Fitting a minibinder to a DUF2202 domain

A surface that mixes small nonpolar residues, leucines and acidic side chains sets a binder two tasks. It must fit closely enough to exclude water from the greasy parts, yet leave each carboxylate either wet or paired. That was the problem posed by a largely helical site on a DUF2202 domain-containing protein from Gemmatimonadota.

Target sequence: MACGADEGPVAPTVTDTELAGILLAAIQDEYHAEAVYEGVLDDFGQVLPFANIVNAEIRHSTAIARLYENRGWDVPLNEWTPVDVPHFRTIVQACAVGVEGELANIALYDDLLAGVTLPLDVLQVFSTNRAASLEHHLPAFERCSEGVWTSG

Starting 83-residue minibinder: VKSREEKRKTARKLYLRLAADEAAYQLTGRRDEKAAEELLGEVRDFLIKDYGLTEEEVAKPKSIGAWRKAMRKILRHFRLQDQ

Predicted starting complex, target first:
């Protein structure tokens, strides 16, 4: 029994359940993007940029799954199916939604990285996934969403 | 400045608390039912007072996971409008 009115508490450590909740938010967001982009491929065939980016989303969720596995935790199942996500009439429309989805994914990682200290392996995966969305996926969807292609 | 940002911070907090409750259940097979009920009460209050849903709209029973998915959509809404 520790008794005393001291102010020397141990710095807060992210609990296992808090961390698992953070990982759940991240992995289900990557799974959601995968489901949306797979839906586009189902509707339109293997069109770019969706064919390439869906593979990146699988790599993102796989990296998060490894964070679970390294801790001995069961990896959550993908809670999204193609019928649970929006479908589009045109590829340009789908790409506009891709822009919004990637922006929301980036903002989610910003929310998850704020206000808590994360283990280094988690921080590295989140930062890498966020960077891919910001630096590669978003520009690809932005170009596609414009619907106009010119070459110099 | 503060009202919309305060709503966003509340949505973020509730979203992550729902995720933590779901993760705790996934890790342990058990749920603190009283704490979960209190959390759901806070979610419904937020949805009525800060997001503008009616009591009828929030009265529909949902699992913790379904409420988490609803809050995810709402959190994304506040982020995009803050641009």
């Amino acid at each position: 029994m520790a008794c005393g009115a001291d102010e020397g508490p141990v710095a807060p450590t992210v609990t296992d359940t808090e961390l698992a909740g953070i990982l759940l938010a991240a992995i289900q967001d990557e799974y959601h993007a995968e489901a949306v982009y797979e839906g586009v491929l189902d509707d339109f065939g293997q069109v770019l940029p969706f064919a390439n980016i869906v593979n990146a989303e699988i790599r993102h969720s796989t990296a998060i799954a490894r964070l679970y596995e390294n801790r001995g935790w069961d990896v959550p199942l993908n809670e999204w199916t193609p019928v649970d996500v929006p479908h589009f009439r045109t590829i340009v429309q789908a790409c506009a939604v891709g822009v919004e989805g990637e922006l929301a994914n980036i903002a989610l990682y910003d929310d998850l990285l704020a206000g808590v200290t994360l283990p280094l392996d988690v921080l590295q995966v989140f930062s890498t996934n966020r960077a891919a969305s910001l630096e590669h996926h978003l520009p690809a969807f932005e170009r596609c969403s414009e619907g106009v292609w010119t070459s110099g | 400045v503060k009202s919309r940002e305060e709503k966003r911070k509340t949505a973020r907090k509730l979203y992550l608390r729902l995720a933590a409750d779901e993760a705790a259940y996934q890790l342990t097979g058990r749920r603190d039912e009283k704490a979960a009920e209190e959390l759901l009460g806070e979610v419904r209050d937020f949805l009525i007072k800060d997001y503008g849903l009616t009591e009828e709209e929030v009265a529909k029973p949902k699992s913790i996971g379904a409420w988490r998915k609803a809050m995810r959509k709402i959190l994304r809404h506040f982020r995009l409008q803050d641009q």

All structures and binding changes here came from computed assessments of predicted interfaces, not from measurement. The binder met the target through its first and fourth helices. Each step made replacements in the parent sequence, meaning the best binder found up to that point.

The first step changed Ala23 to Thr and Arg72 to Lys, and the pair was predicted to be severely damaging. Ala23, on the first helix, had rested against the target's Ala20. Arg72, on the fourth, had formed a salt bridge with target Asp29 and touched His32 and Trp80. The variant had no reliable placement, and the blame could not be divided.

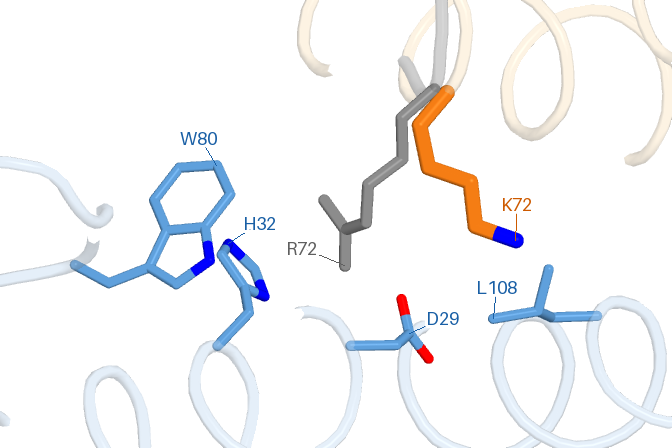
Arg72 to Lys, with the old side chain gray, the new one orange, and target Asp29, His32 and Trp80 blue. Throughout, dashed lines are the polar contacts of just the one model drawn; only those that persist from model to model count as bonds in the text.

Ala23 to Lys, made alone, greatly underperformed in silico. With a long, charged chain replacing the methyl group against target Ala20, no convincing complex emerged. Probably the helix lay too close to the target to leave room for lysine.

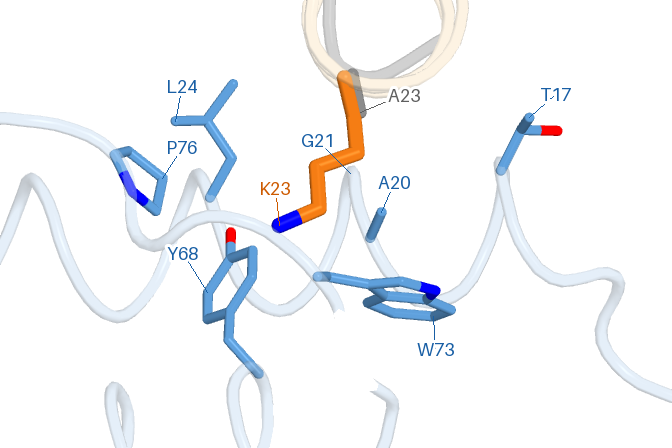
Ala23 to Lys, shown with target Ala20, Gly21 and Leu24.

Next came Lys69 to Gln, predicted to be highly damaging. This fourth-helix lysine had lain against Glu79 and Trp80 in a target loop, and the variant could not be placed with confidence. Glutamine is shorter and neutral, so positive charge beside that acidic loop may have mattered.

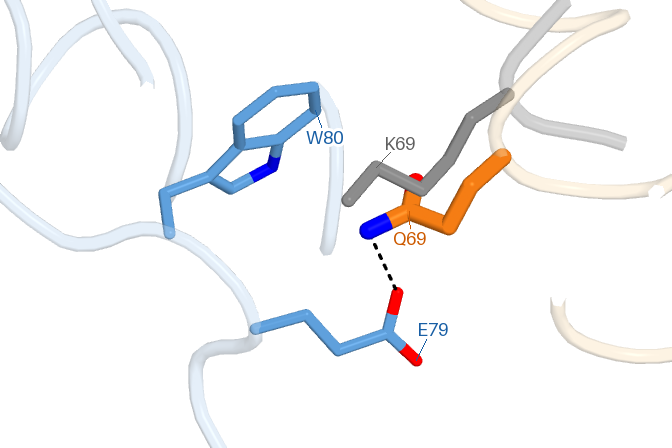
Lys69 to Gln, shown with target Glu79 and Trp80.

Combining Ala23 to His with Lys69 to Arg underperformed by a wide margin in silico. The contacts with target Ala20, Glu79 and Trp80 gave way to an uncertain arrangement. Arginine kept the charge, making the bulky histidine a natural suspect, although neither replacement was tested alone.

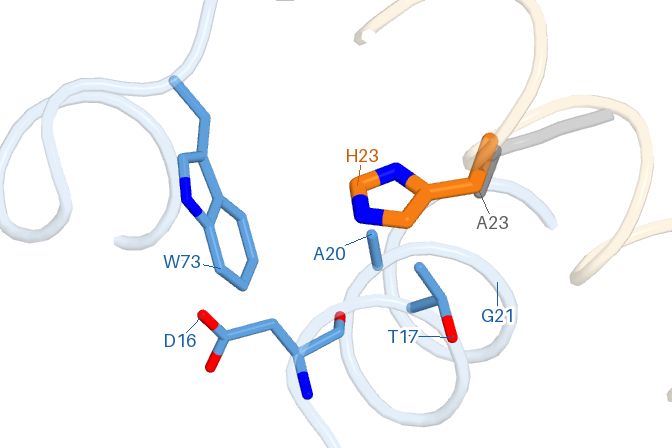
Ala23 to His, shown with target Thr17, Ala20 and Gly21.

Arg8 to Tyr with Arg68 to Asp was predicted to be damaging. Arg8 had lacked a steady partner, and tyrosine only grazed target Ala104 and Ala107. Position 68 traded its salt bridge to target Glu79 for faint contact with Leu24 and Gln28. That loss may have outweighed gains elsewhere, including a hydrogen bond from binder Lys73 to the backbone of target Asp84.

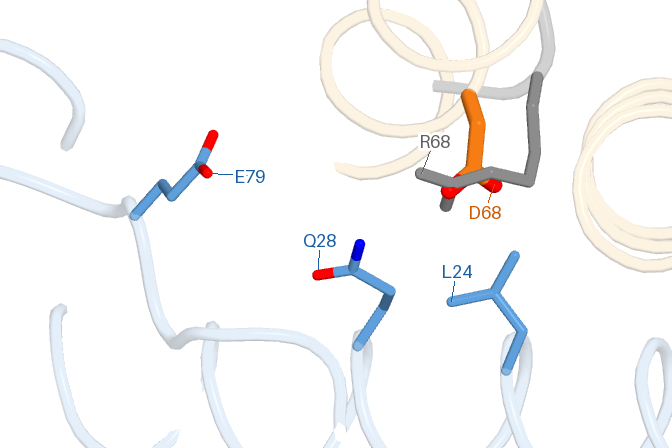
Arg68 to Asp, shown with target Leu24, Gln28 and Glu79.

A step pairing Ala19 to Pro with Gln26 to His underperformed badly in silico. Ala19 had brushed target Gly21 and Leu24, while Gln26 had no lasting contact. Proline lacks the amide hydrogen that a helix needs, so a distorted first helix could explain why no dependable complex was found.

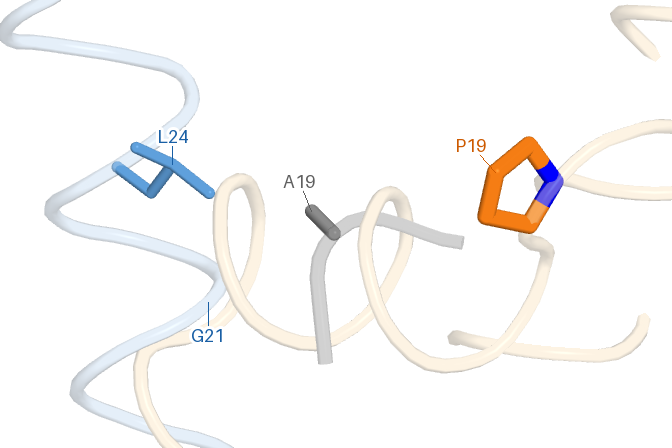
Ala19 to Pro, shown with target Gly21 and Leu24.

Leu16 to Met outperformed the parent sequence in silico. From the first helix, leucine had touched target Leu112, whereas methionine reached Ile22 and Ala25 as well. Its flexible, unbranched chain seemed to follow this nonpolar patch better. On the fourth helix, Arg79 and Leu80 gained contact with target Ala104 and Glu100 respectively, while Arg72 left target His32. Met16 was carried forward.

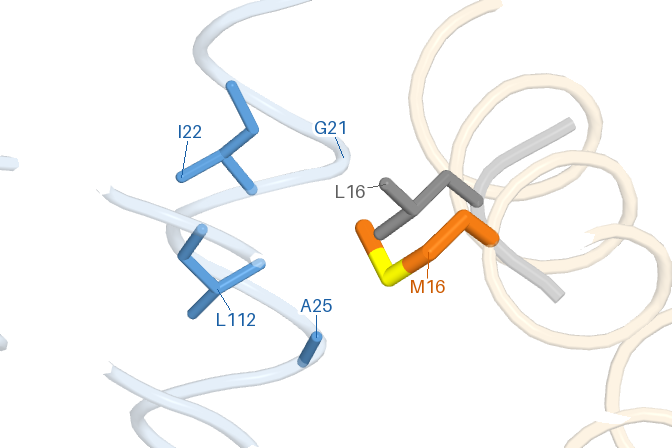
Leu16 to Met, shown with target Ile22, Ala25 and Leu112.

On the new parent sequence, Thr28 to Leu was predicted to be very damaging. Threonine had only skimmed target Thr17, yet the leucine variant had no trustworthy position on the target. So faint a contact did not explain the result.

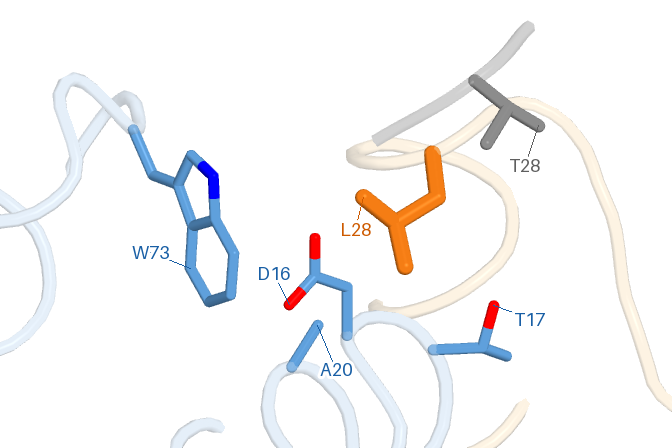
Thr28 to Leu, shown with target Asp16, Thr17 and Ala20.

Changing Glu22 to Arg and Leu80 to Phe gave a design that greatly underperformed in silico. Glu22 had leaned on target Leu24, near the like charge of target Glu79, and Leu80 had met target Glu100. Reversing the charge might have eased repulsion, but the modelled complex became unreliable. Either larger side chain could have been difficult to accommodate.

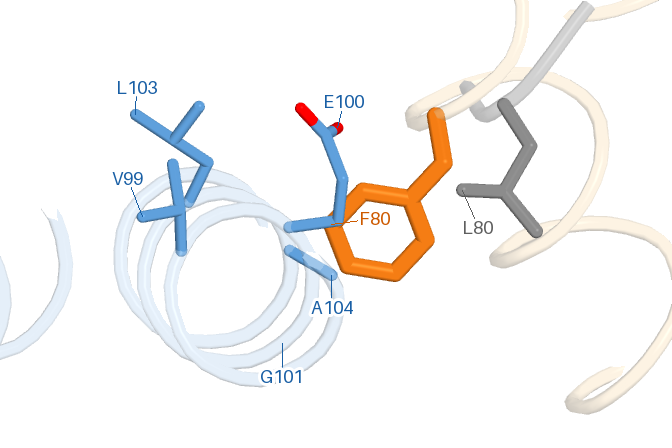
Leu80 to Phe, shown with target Glu100, Leu103 and Ala104.

Met16 to Glu together with Lys73 to Met was predicted to be severely damaging. Met16 had covered target Ile22, Ala25 and Leu112, and Lys73 had touched target Trp80. No clear binding arrangement remained. Burying a carboxylate among nonpolar groups is costly, which offered one likely cause, though losing the lysine may have contributed.

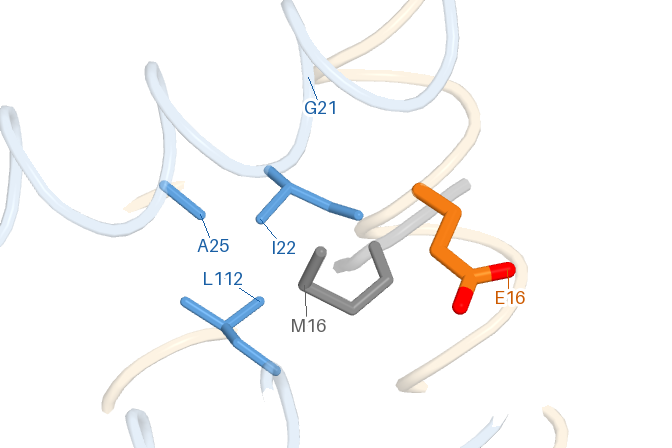
Met16 to Glu, shown with target Ile22, Ala25 and Leu112.

Ala23 to Ile underperformed heavily in silico. Alanine's contact with target Ala20 again gave way to an ill-defined complex. Since a nonpolar replacement fared as poorly as lysine, size looked like the shared problem.

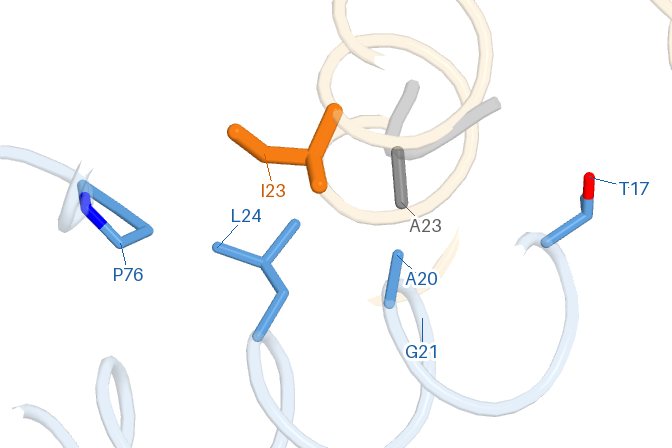
Ala23 to Ile, shown with target Ala20, Gly21 and Leu24.

The following step, Glu22 to Asp with Arg79 to Tyr, was predicted to be advantageous. The shorter aspartate stayed against target Leu24 but no longer held its charge close to target Glu79. Arg79 had touched target Leu103 and Ala104, whereas tyrosine spread over Ala104, Ala107, Leu108 and Asp111 and hydrogen-bonded to that aspartate. A ring tipped with a hydroxyl plausibly suited a nonpolar patch ending in an acid.

Target Asp111 also gained a salt bridge from binder Arg8 and a hydrogen bond to its backbone from binder Arg12. Meanwhile, binder Leu27 lost contact with target Asp16 and Thr17, and binder Lys69 lost a salt bridge to target Asp84. Both replacements entered the parent sequence, and neither could be credited separately.

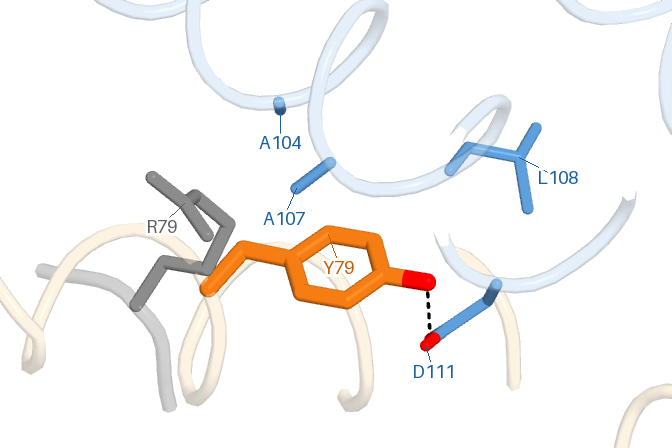
Arg79 to Tyr, shown with target Ala104, Ala107, Leu108 and Asp111.

For Ala23 to Arg, the predicted effect was strongly damaging. Alanine now nestled against both Ala20 and Leu24 of the target, and the arginine variant found no credible fit. This again suggested space for little more than a methyl group.

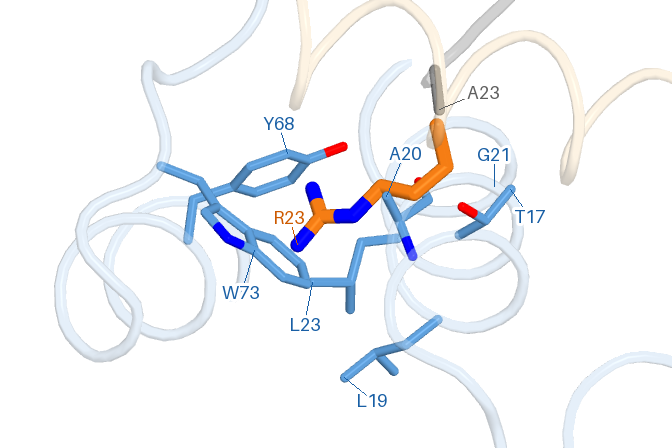
Ala23 to Arg, shown with target Thr17, Ala20 and Trp73.

Thr28 to Leu combined with Leu80 to Val underperformed in silico. Position 28 went from no steady contact to grazing target Thr17, and position 80 moved from target Glu100 to His32 as the binder shifted. Binder Arg8 and Arg12 lost their hold on target Asp111, and new salt bridges to target Glu100 apparently did not compensate.

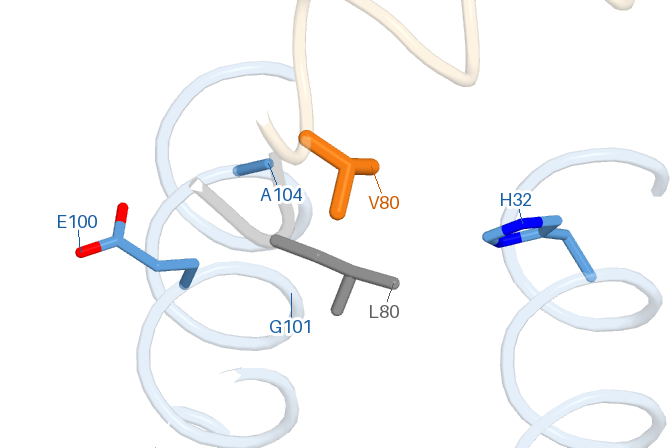
Leu80 to Val, shown with target His32 and Glu100.

By itself, Ala19 to Ile was predicted to be highly damaging. Alanine had sat against target Gly21, and isoleucine extended to Leu24 and Ala25 too. However, binder Tyr15 lost target Ala25, and binder Met16 lost both Ile22 and Ala25. The larger side chain seemed to win its contacts by propping its neighbours off the surface.

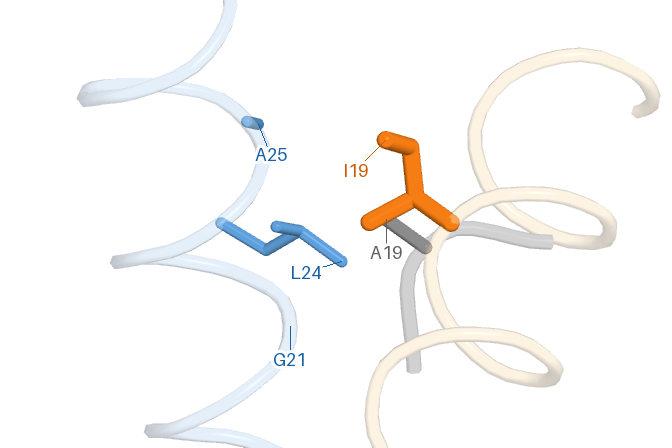
Ala19 to Ile, shown with target Gly21, Leu24 and Ala25.

With Ala20 to Ile and Thr28 to Leu, the binder greatly underperformed in silico. Its Ala20 had lightly touched target Thr17 and Gly21. Isoleucine pressed on that glycine, while Leu28 brushed the threonine. The binder moved, separating its Asp22 from target Leu24 and its Tyr79 from target Leu108 and Asp111, perhaps because the added bulk acted as a wedge.

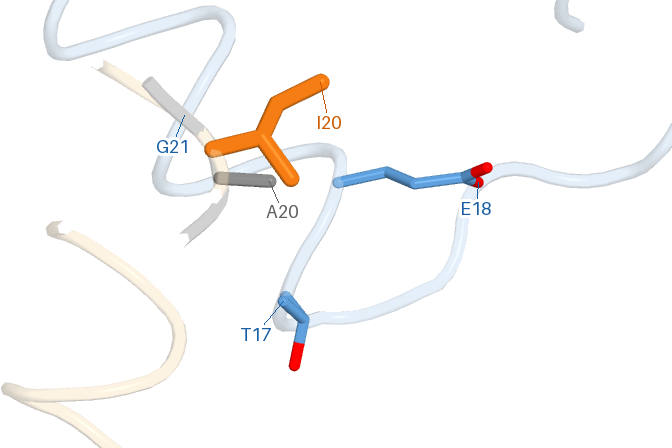
Binder Ala20 to Ile, shown with target Thr17, Glu18 and Gly21.

Thr28 to Leu alongside Arg72 to Leu was predicted to be severely damaging. Thr28 had no steady partner, but Arg72 had paired with target Asp29, which leucine cannot do. The variant's placement was uncertain. Because Leu28 alone had already fared poorly, the value of the salt bridge remained unresolved.

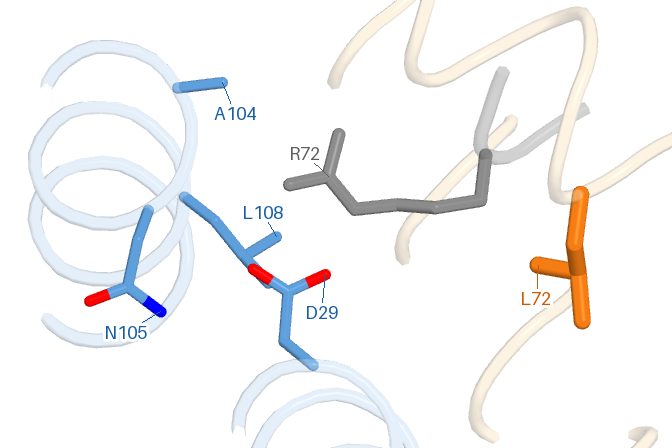
Arg72 to Leu, shown with target Asp29, Asn105 and Leu108.

Ala20 to Ile with Thr54 to Pro underperformed sharply in silico. Position 54, in a binder loop, made no steady target contact before or after. Isoleucine again bore on target Gly21 and the binder shifted, taking its Arg8 and Arg12 away from target Asp111. Movement in both Ile20 variants hinted at crowding, although an effect of proline could not be excluded.

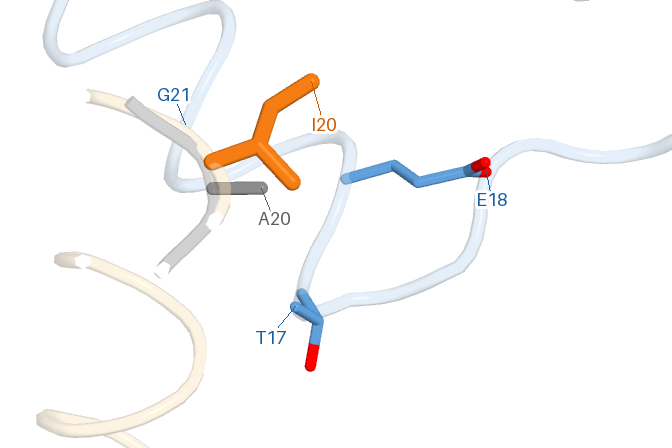
Binder Ala20 to Ile, drawn with Thr17, Glu18 and Gly21 of the target.

The best design overall carried Leu16 to Met, Glu22 to Asp and Arg79 to Tyr. It far outperformed the starting binder in silico, and its interface was predicted with confidence.

Final sequence: VKSREEKRKTARKLYMRLAADDAAYQLTGRRDEKAAEELLGEVRDFLIKDYGLTEEEVAKPKSIGAWRKAMRKILRHFYLQDQ

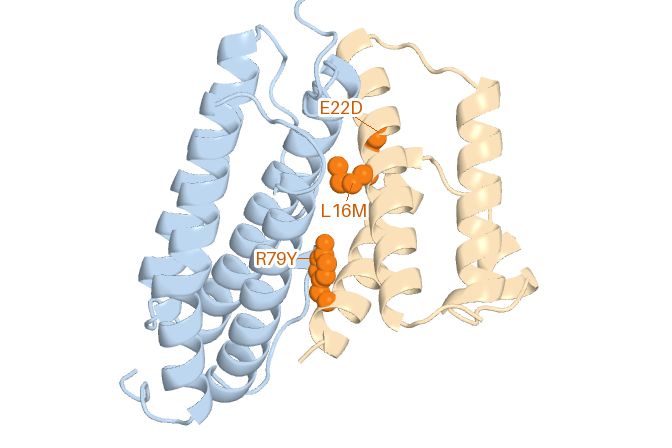
The final complex, with the target pale blue, the binder pale orange and the side chains that differ from the start as orange spheres.

The predictions favored a first helix lying close to the target, with alanines at binder positions 19 and 23, and probably 20, facing the surface around target Ala20 and Gly21. Larger side chains flanked them: Tyr15 on target Ala25, a flexible, nonpolar Met16 over target Ile22, Ala25 and Leu112, and Leu27 against target Trp73. They also favored, as a pair, a short Asp22 beside target Leu24 and an aromatic Tyr79 hydrogen-bonded to target Asp111.

Around this core, the preferred design met acids with positive side chains: Arg8 and Arg12 at target Asp111, Arg68 and Lys69 at target Glu79, and Arg72 at target Asp29. The predictions argued against extra bulk at binder positions 19 and 23, leucine at 28 and glutamine at 69. Less directly, they discouraged an acid at 16 or 68, proline within the first helix, and contacts gained by pulling the binder away from target Asp111.